# Nanobody mutations against an Asp23/Gls24 family protein

The target is an Asp23/Gls24 family envelope stress response protein from the Terrabacteria group.

Target sequence: MSLRTSNKYGKISITDDAVAMVCSQVASECYGVVELVSRRLSDNLNRVWGKAQYGKGIKIATVDNLMFIEVFVILKHGVNIEAVKESIKECIIYTAQTFTGMRVKHCNVNVVGIRV

Starting nanobody, numbered sequentially along the chain: QVQLVESGGGSVQAGGSLRLSCAASGQLSSNPSFGWFRQAPGKEREGVAALSTFLGRAYYADSVKGRFTVSLDNAKNTVYLQMNSLKPEDTALYYCAALQRIIPGSLRADDYDYWGQGTQVTVSA

Folding the sequences together gives this model.
């Protein structure tokens, strides 16, 4: 039952899930983004992110009122990858900070594929 | 399908002001992005101003910063470009452009999908 966590972590779990879902929706609407992909890119990320919250293609962890965000996307062929990554990062940071009132300490955009 | 119709162009003496309008119609996304572009005879089309409706942020080319202001009237789906302190170098055909995606502030013409026909601005010395 996926709702067990919400009973024990009600407000916090729901809030983190809501942030991840909003960030996922925003990222999907960004120029150059074909799709968001939920995946594990590194075992080191798992060790750091223990209790992280996930929307499709978004990992969010909160430590000491600071947010750490990893974004996983497939981009359209032919775009300027670095410019698009910076654009997505800016939009995600804006969304997360506006939605929560918390500071984003880290936001990284991982391009996991290019699709025509 | 998005249609863009510019208006408000004309002739003005240097130091004058004009306000361009771009009426957008059709099926707009929830968070469209808009740009203003211009093309002088014999020159490449260049970005002038951009507006991200999602971020509520305007972006300007260095050559027009402090003189031009982009804004949106959501009720009318109309984007404006207020052009103050006009110079002869501002003479060009001005285009409105739209993108049905979120982009923070792109002055690259290739990023935009929909274009108006343009409106002429002429600034005499």
């Amino acid at each position: 039952m996926s709702l067990r966590t919400s009973n024990k972590y009600g407000k916090i779990s729901i809030t983190d899930d809501a942030v991840a879902m909003v960030c996922s929706q925003v990222a999907s609407e960004c120029y150059g983004v074909v799709e968001l992909v939920s995946r594990r890119l590194s075992d080191n990320l798992n060790r750091v992110w223990g209790k992280a919250q996930y929307g499709k293609g978004i990992k969010i962890a909160t430590v000491d009122n600071l947010m750490f965000i990893e974004v996983f996307v497939i981009l359209k062929h032919g775009v300027n990858i670095e410019a698009v990554k910076e654009s997505i990062k800016e939009c995600i940071i804006y969304t997360a900070q506006t939605f929560t009132g918390m500071r984003v300490k880290h936001c990284n955009v991982n391009v996991v594929g290019i699709r025509v | 399908q998005v249609q863009l119709v510019e208006s408000g162009g004309g002739s003005v003496q240097a130091g004058g002001s004009l306000r361009l309008s771009c009426a957008a119609s059709g099926q707009l996304s929830s968070n469209p992005s808009f740009g203003w572009f211009r093309q002088a005879p014999g020159k490449e089309r260049e970005g002038v101003a951009a507006l991200s409706t999602f971020l509520g942020r305007a972006y300007y080319a260095d050559s027009v910063k402090g003189r031009f202001t982009v804004s949106l009237d959501n009720a009318k789906n109309t984007v404006y470009l207020q052009m103050n302190s006009l110079k002869p170098e501002d003479t060009a055909l001005y285009y409105c452009a739209a993108l049905q995606r979120i982009i923070p502030g792109s002055l690259r013409a290739d990023d935009y999908d929909y274009w108006g026909q343009g409106t002429q601005v002429t600034v005499s010395a």

Every structure and every effect on binding described here comes from computation, not experiment.

## R57M

With R57M in the binder's CDR2, predicted binding is much weaker. R57 forms a salt bridge with E90 on a target helix, whereas the methionine mutant has no reliable placement on the target. Methionine is long and flexible but uncharged, so the lost charge pairing is a likely cause.

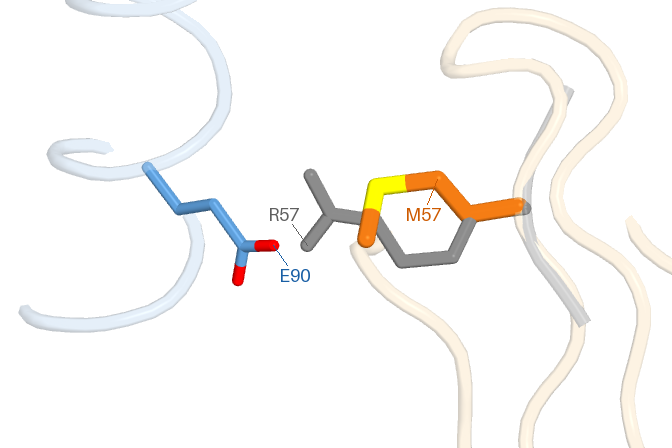
R57M overlaid on the earlier pose near target E90, with the old side chain gray, the new one orange and target residues blue. Each close-up shows one of several predicted models, with close polar atoms joined by dashes; the discussion ignores those that don't recur across predictions.

## I102H

Computed binding drops sharply for I102H in CDR3. The isoleucine rests against target E29 and C30, and its backbone hydrogen-bonds to the backbones of target E29 and Y31. The mutant cannot be placed with confidence. A flat, polar ring may fit poorly where a branched hydrocarbon sits.

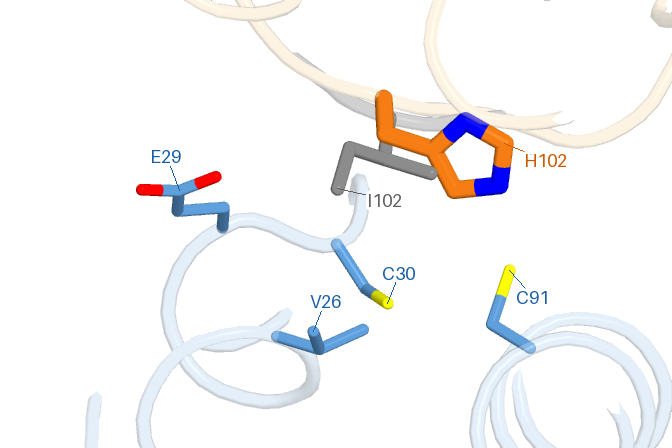
I102H overlaid on the earlier pose, with target V26, E29, C30 and C91.

## I102M

I102M also makes predicted binding much weaker, and the complex is uncertain. Methionine keeps the position hydrophobic, so that property alone seems insufficient. Isoleucine's β-branch favors an extended backbone and may support the pairing with target E29 and Y31.

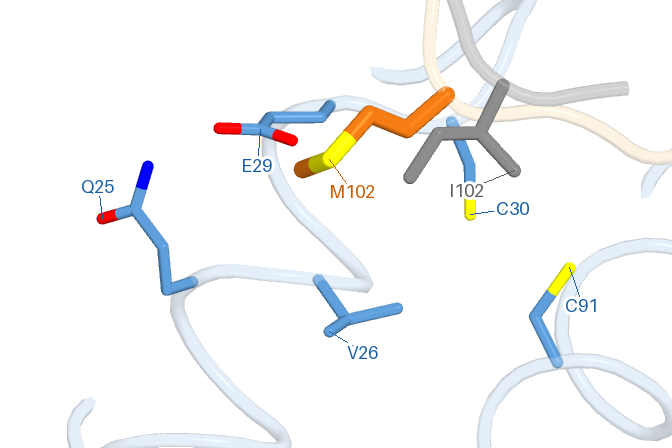
I102M overlaid on the earlier pose, with target Q25, V26, E29, C30 and C91.

## P104Y

Computed binding goes down with P104Y in CDR3. The proline lies against S87, E90 and C91 of a target helix, while the tyrosine mutant has no dependable binding geometry. Its large ring may be too bulky so close to the helix.

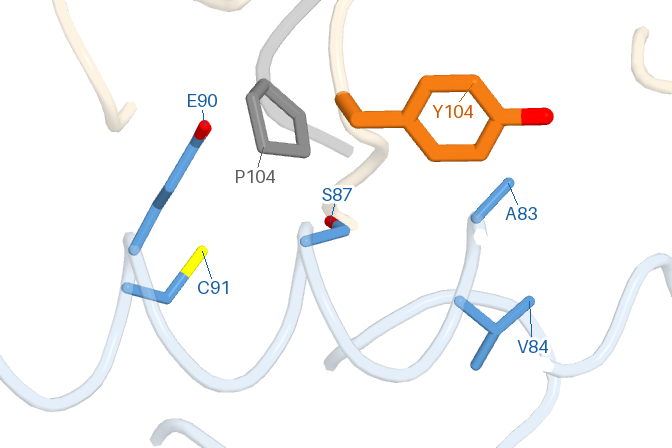
P104Y with target A83, V84, S87, E90 and C91.

## D111L

The CDR3 mutation D111L gives weaker predicted binding. The aspartate both touches and hydrogen-bonds to Y31 in a target loop. Leucine's side chain cannot make that bond, but with the mutant's position unresolved, the contacts do not show whether polarity or shape is responsible.

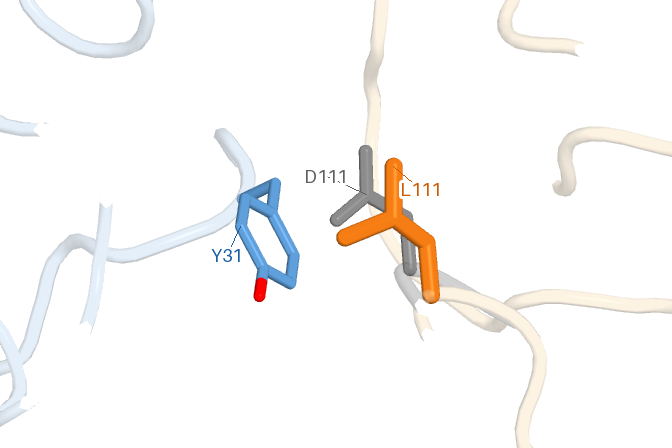
D111L with target Y31.

## L55Y

For L55Y in CDR2, computed binding falls steeply. The leucine nestles against target E90 and Y94, and no trustworthy arrangement emerges with tyrosine. A longer, rigid side chain may not fit against this stretch of helix.

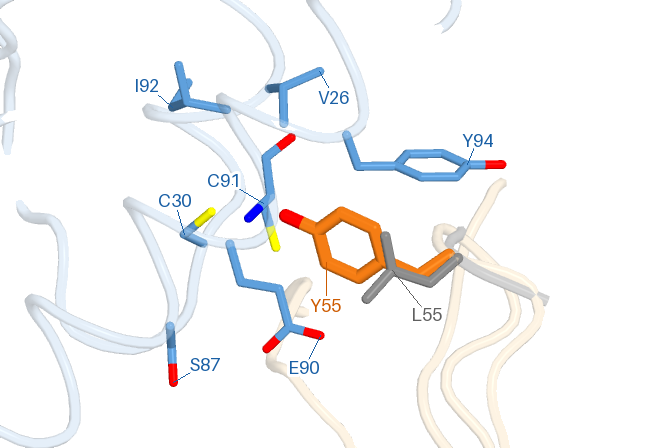
L55Y overlaid on the earlier pose, with target V26, C30, S87, E90, C91, I92 and Y94.

## F54M

Predicted binding is far weaker with F54M in CDR2. The phenylalanine contacts V26 and Y94, a hydrophobic patch on the target's helices. The mutant's placement is uncertain, and flexible methionine probably covers this patch less well than a broad ring.

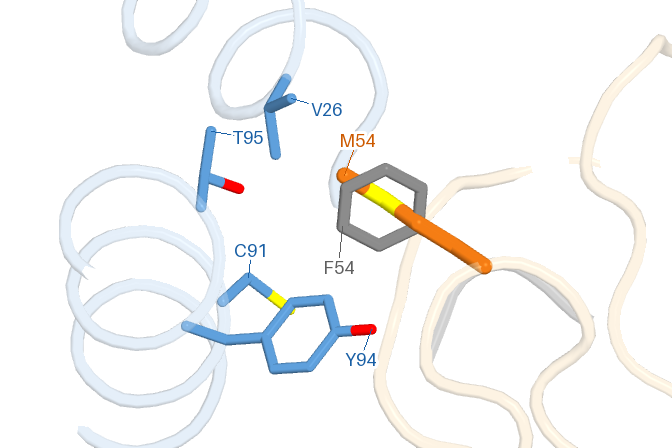
F54M overlaid on the earlier pose, with target V26, C91, Y94 and T95.

## F54L

F54L sends computed binding down a long way too, with no well-defined complex. Leucine is hydrophobic but smaller than phenylalanine, which suggests that target V26 and Y94 favor the ring's size or aromatic character.

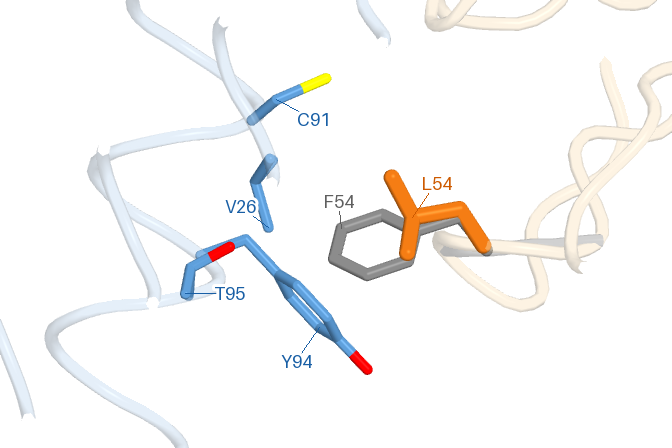
F54L overlaid on the earlier pose, with target V26, C91, Y94 and T95.

## P104Q

With P104Q, predicted binding becomes much weaker. No credible new contacts replace those of the proline with target S87, E90 and C91. Glutamine can form hydrogen bonds, but its amide may reach too far to use them here.

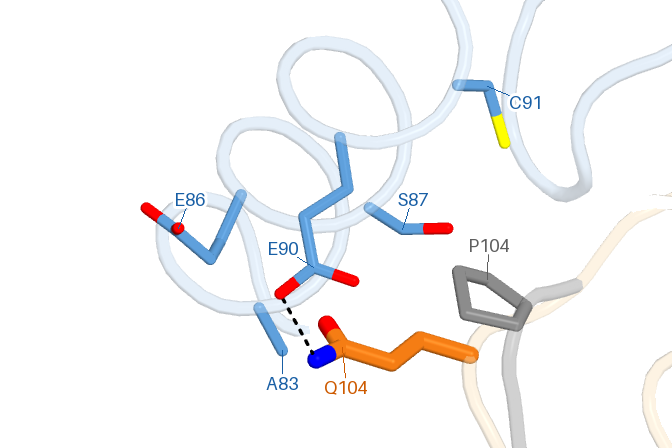
P104Q with target A83, E86, S87, E90 and C91.

## P104N

With P104N, predicted binding becomes much stronger. Where proline only leans on the target helix, asparagine makes a backbone hydrogen bond to target S87 and a hydrogen bond to target E90. It is one methylene shorter than glutamine, so the gain probably depends on polar groups at the right distance. This mutant becomes the best design so far, and later mutants carry N104.

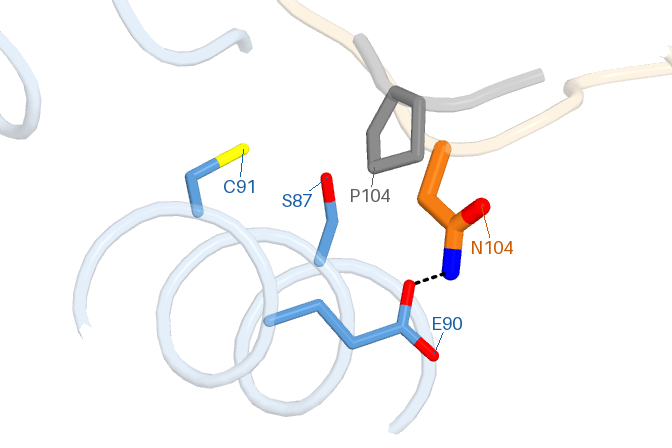
P104N with target S87, E90 and C91.

## R57H

Computed binding goes down sharply when R57H is added. The salt bridge to target E90 gives way to a glancing contact, and the binder shifts on the target. Histidine is shorter than arginine and mostly neutral. Together with the methionine result, this points to a need for a long, positively charged side chain.

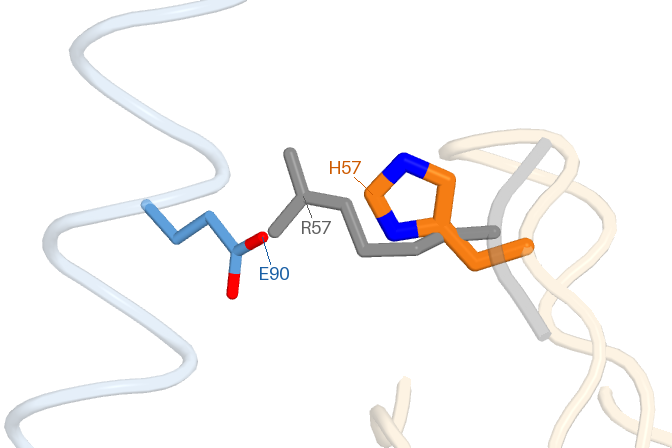
R57H with target E90.

## I103D

I103D in CDR3 makes predicted binding stronger than that of the P104N design. The isoleucine lies against target Y31, whereas the aspartate hydrogen-bonds to target S87, whose hydroxyl is a natural partner for a carboxylate.

Elsewhere, binder I102 gains contact with target C91, binder N104 settles against target E90, and binder R108 reaches target N80. Binder N31 in CDR1 loses its hydrogen bond to target E29. The benefit may therefore come partly from the loop reseating. The best design so far now carries D103 and N104.

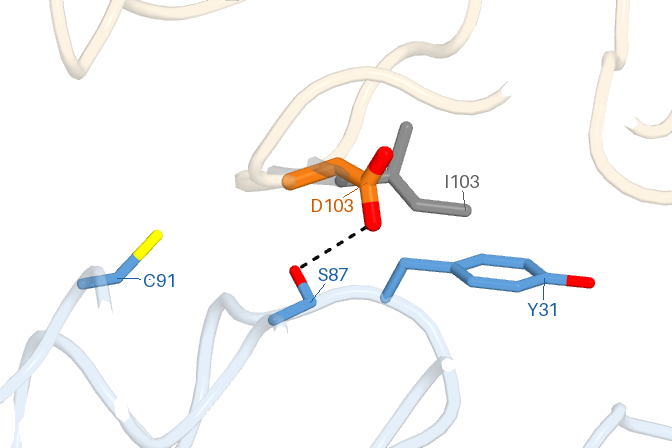
I103D with target Y31, S87 and C91.

## L99W

Adding L99W in CDR3 leaves predicted binding far weaker. The leucine touches target Y31, but the tryptophan mutant cannot be positioned reliably. Although an indole can stack with tyrosine, it may be too large for this space.

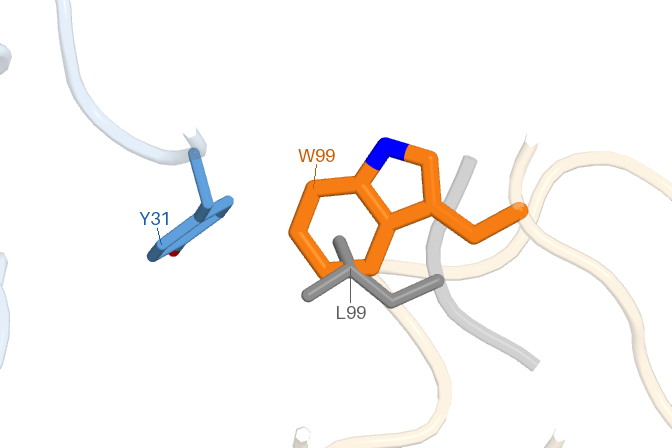
L99W with target Y31.

## L55N

Computed binding falls heavily with L55N. In the best design so far, the leucine sits against target C91 and Y94, and the mutant has no convincing fit. Asparagine is roughly leucine's shape but polar, so it probably suits these largely nonpolar neighbors poorly.

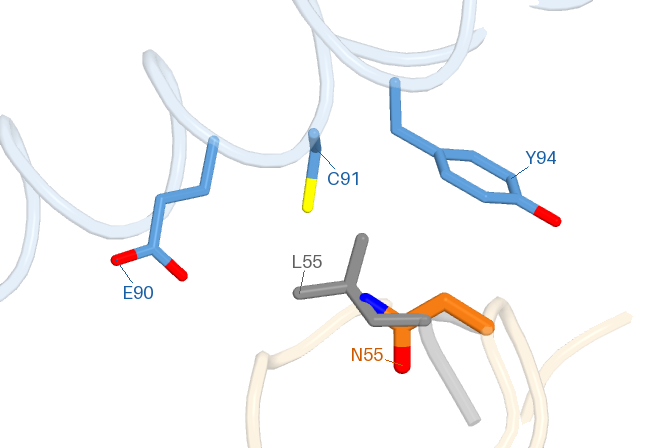
L55N with target E90, C91 and Y94.

## L55Y with D103 and N104

In this newer background, L55Y again gives much weaker predicted binding and an uncertain complex. Leucine's contact with target C91 and Y94 appears to need both moderate size and a nonpolar surface, a combination that neither tyrosine nor asparagine offers.

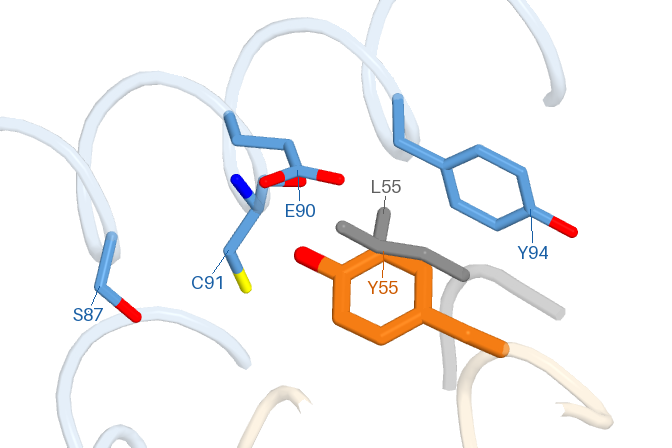
L55Y with target S87, E90, C91 and Y94.

## F54I

F54I brings computed binding far down. The phenylalanine now spans target V26, C91 and Y94, while the isoleucine mutant finds no secure placement. As with methionine and leucine, an aliphatic side chain seems a poor substitute for the ring.

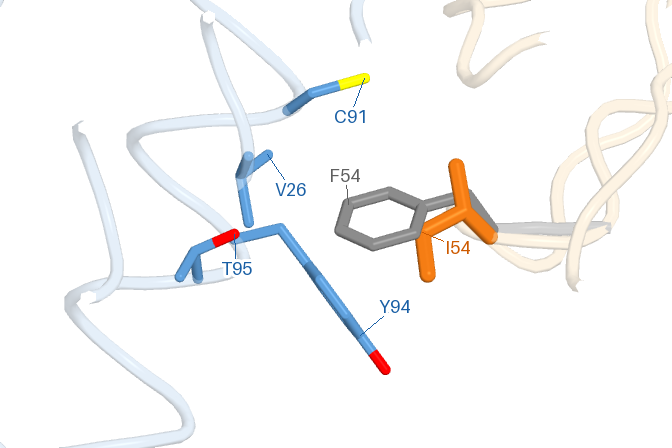
F54I overlaid on the earlier pose, with target V26, C91, Y94 and T95.

## D111V

Predicted binding is stronger with D111V. Valine gives up the aspartate's hydrogen bond to target Y31 but stays against that residue, and binder I102 gains contact with target V26. The hydrogen bond is thus dispensable in this design. Compact valine may fit where leucine does not, although D111L was made in the starting design, so the two are not directly comparable. V111 is kept.

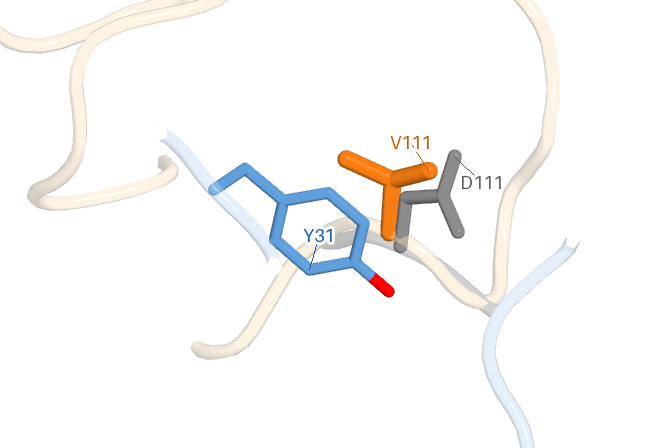
D111V with target Y31.

## The final design

The best design overall combines I103D, P104N and D111V, all in CDR3. Its predicted binding is much stronger than the starting nanobody's, and its interface is modelled with confidence.

Final sequence: QVQLVESGGGSVQAGGSLRLSCAASGQLSSNPSFGWFRQAPGKEREGVAALSTFLGRAYYADSVKGRFTVSLDNAKNTVYLQMNSLKPEDTALYYCAALQRIDNGSLRADVYDYWGQGTQVTVSA

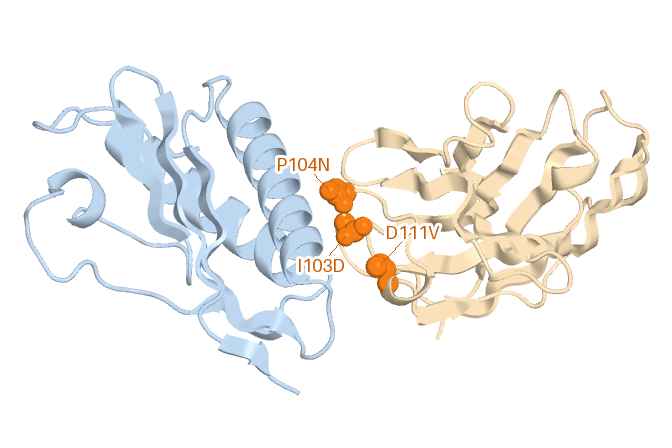
The final complex, with the target pale blue, the binder pale orange and the side chains that differ from the start as orange spheres.

## What this target wants

On the target's helices, the predictions favor an aromatic F54 over target V26, C91 and Y94, a medium-sized hydrophobic L55 beside it, and a long, positive R57 paired with target E90. Short polar side chains are favored nearby: in the final model, binder D103 hydrogen-bonds to target S87, and binder N104 to target S87 and E90.

Around the target loop, they favor the β-branched I102, which pairs its backbone with target E29 and Y31 and touches target V26, C30 and C91. Modest hydrophobic side chains, binder L99 and V111, suit target Y31. Binder R101 hydrogen-bonds to the backbone of target S28, E29, C30 and V33, and binder R108 touches target N80, though neither arginine is tested by mutation.

The predictions disfavor aliphatic replacements for binder F54, asparagine at 55, loss of the charge at 57, and histidine or methionine at 102. They also disfavor extra bulk or length, as in tyrosine at 55, tryptophan at 99, and tyrosine or glutamine at 104.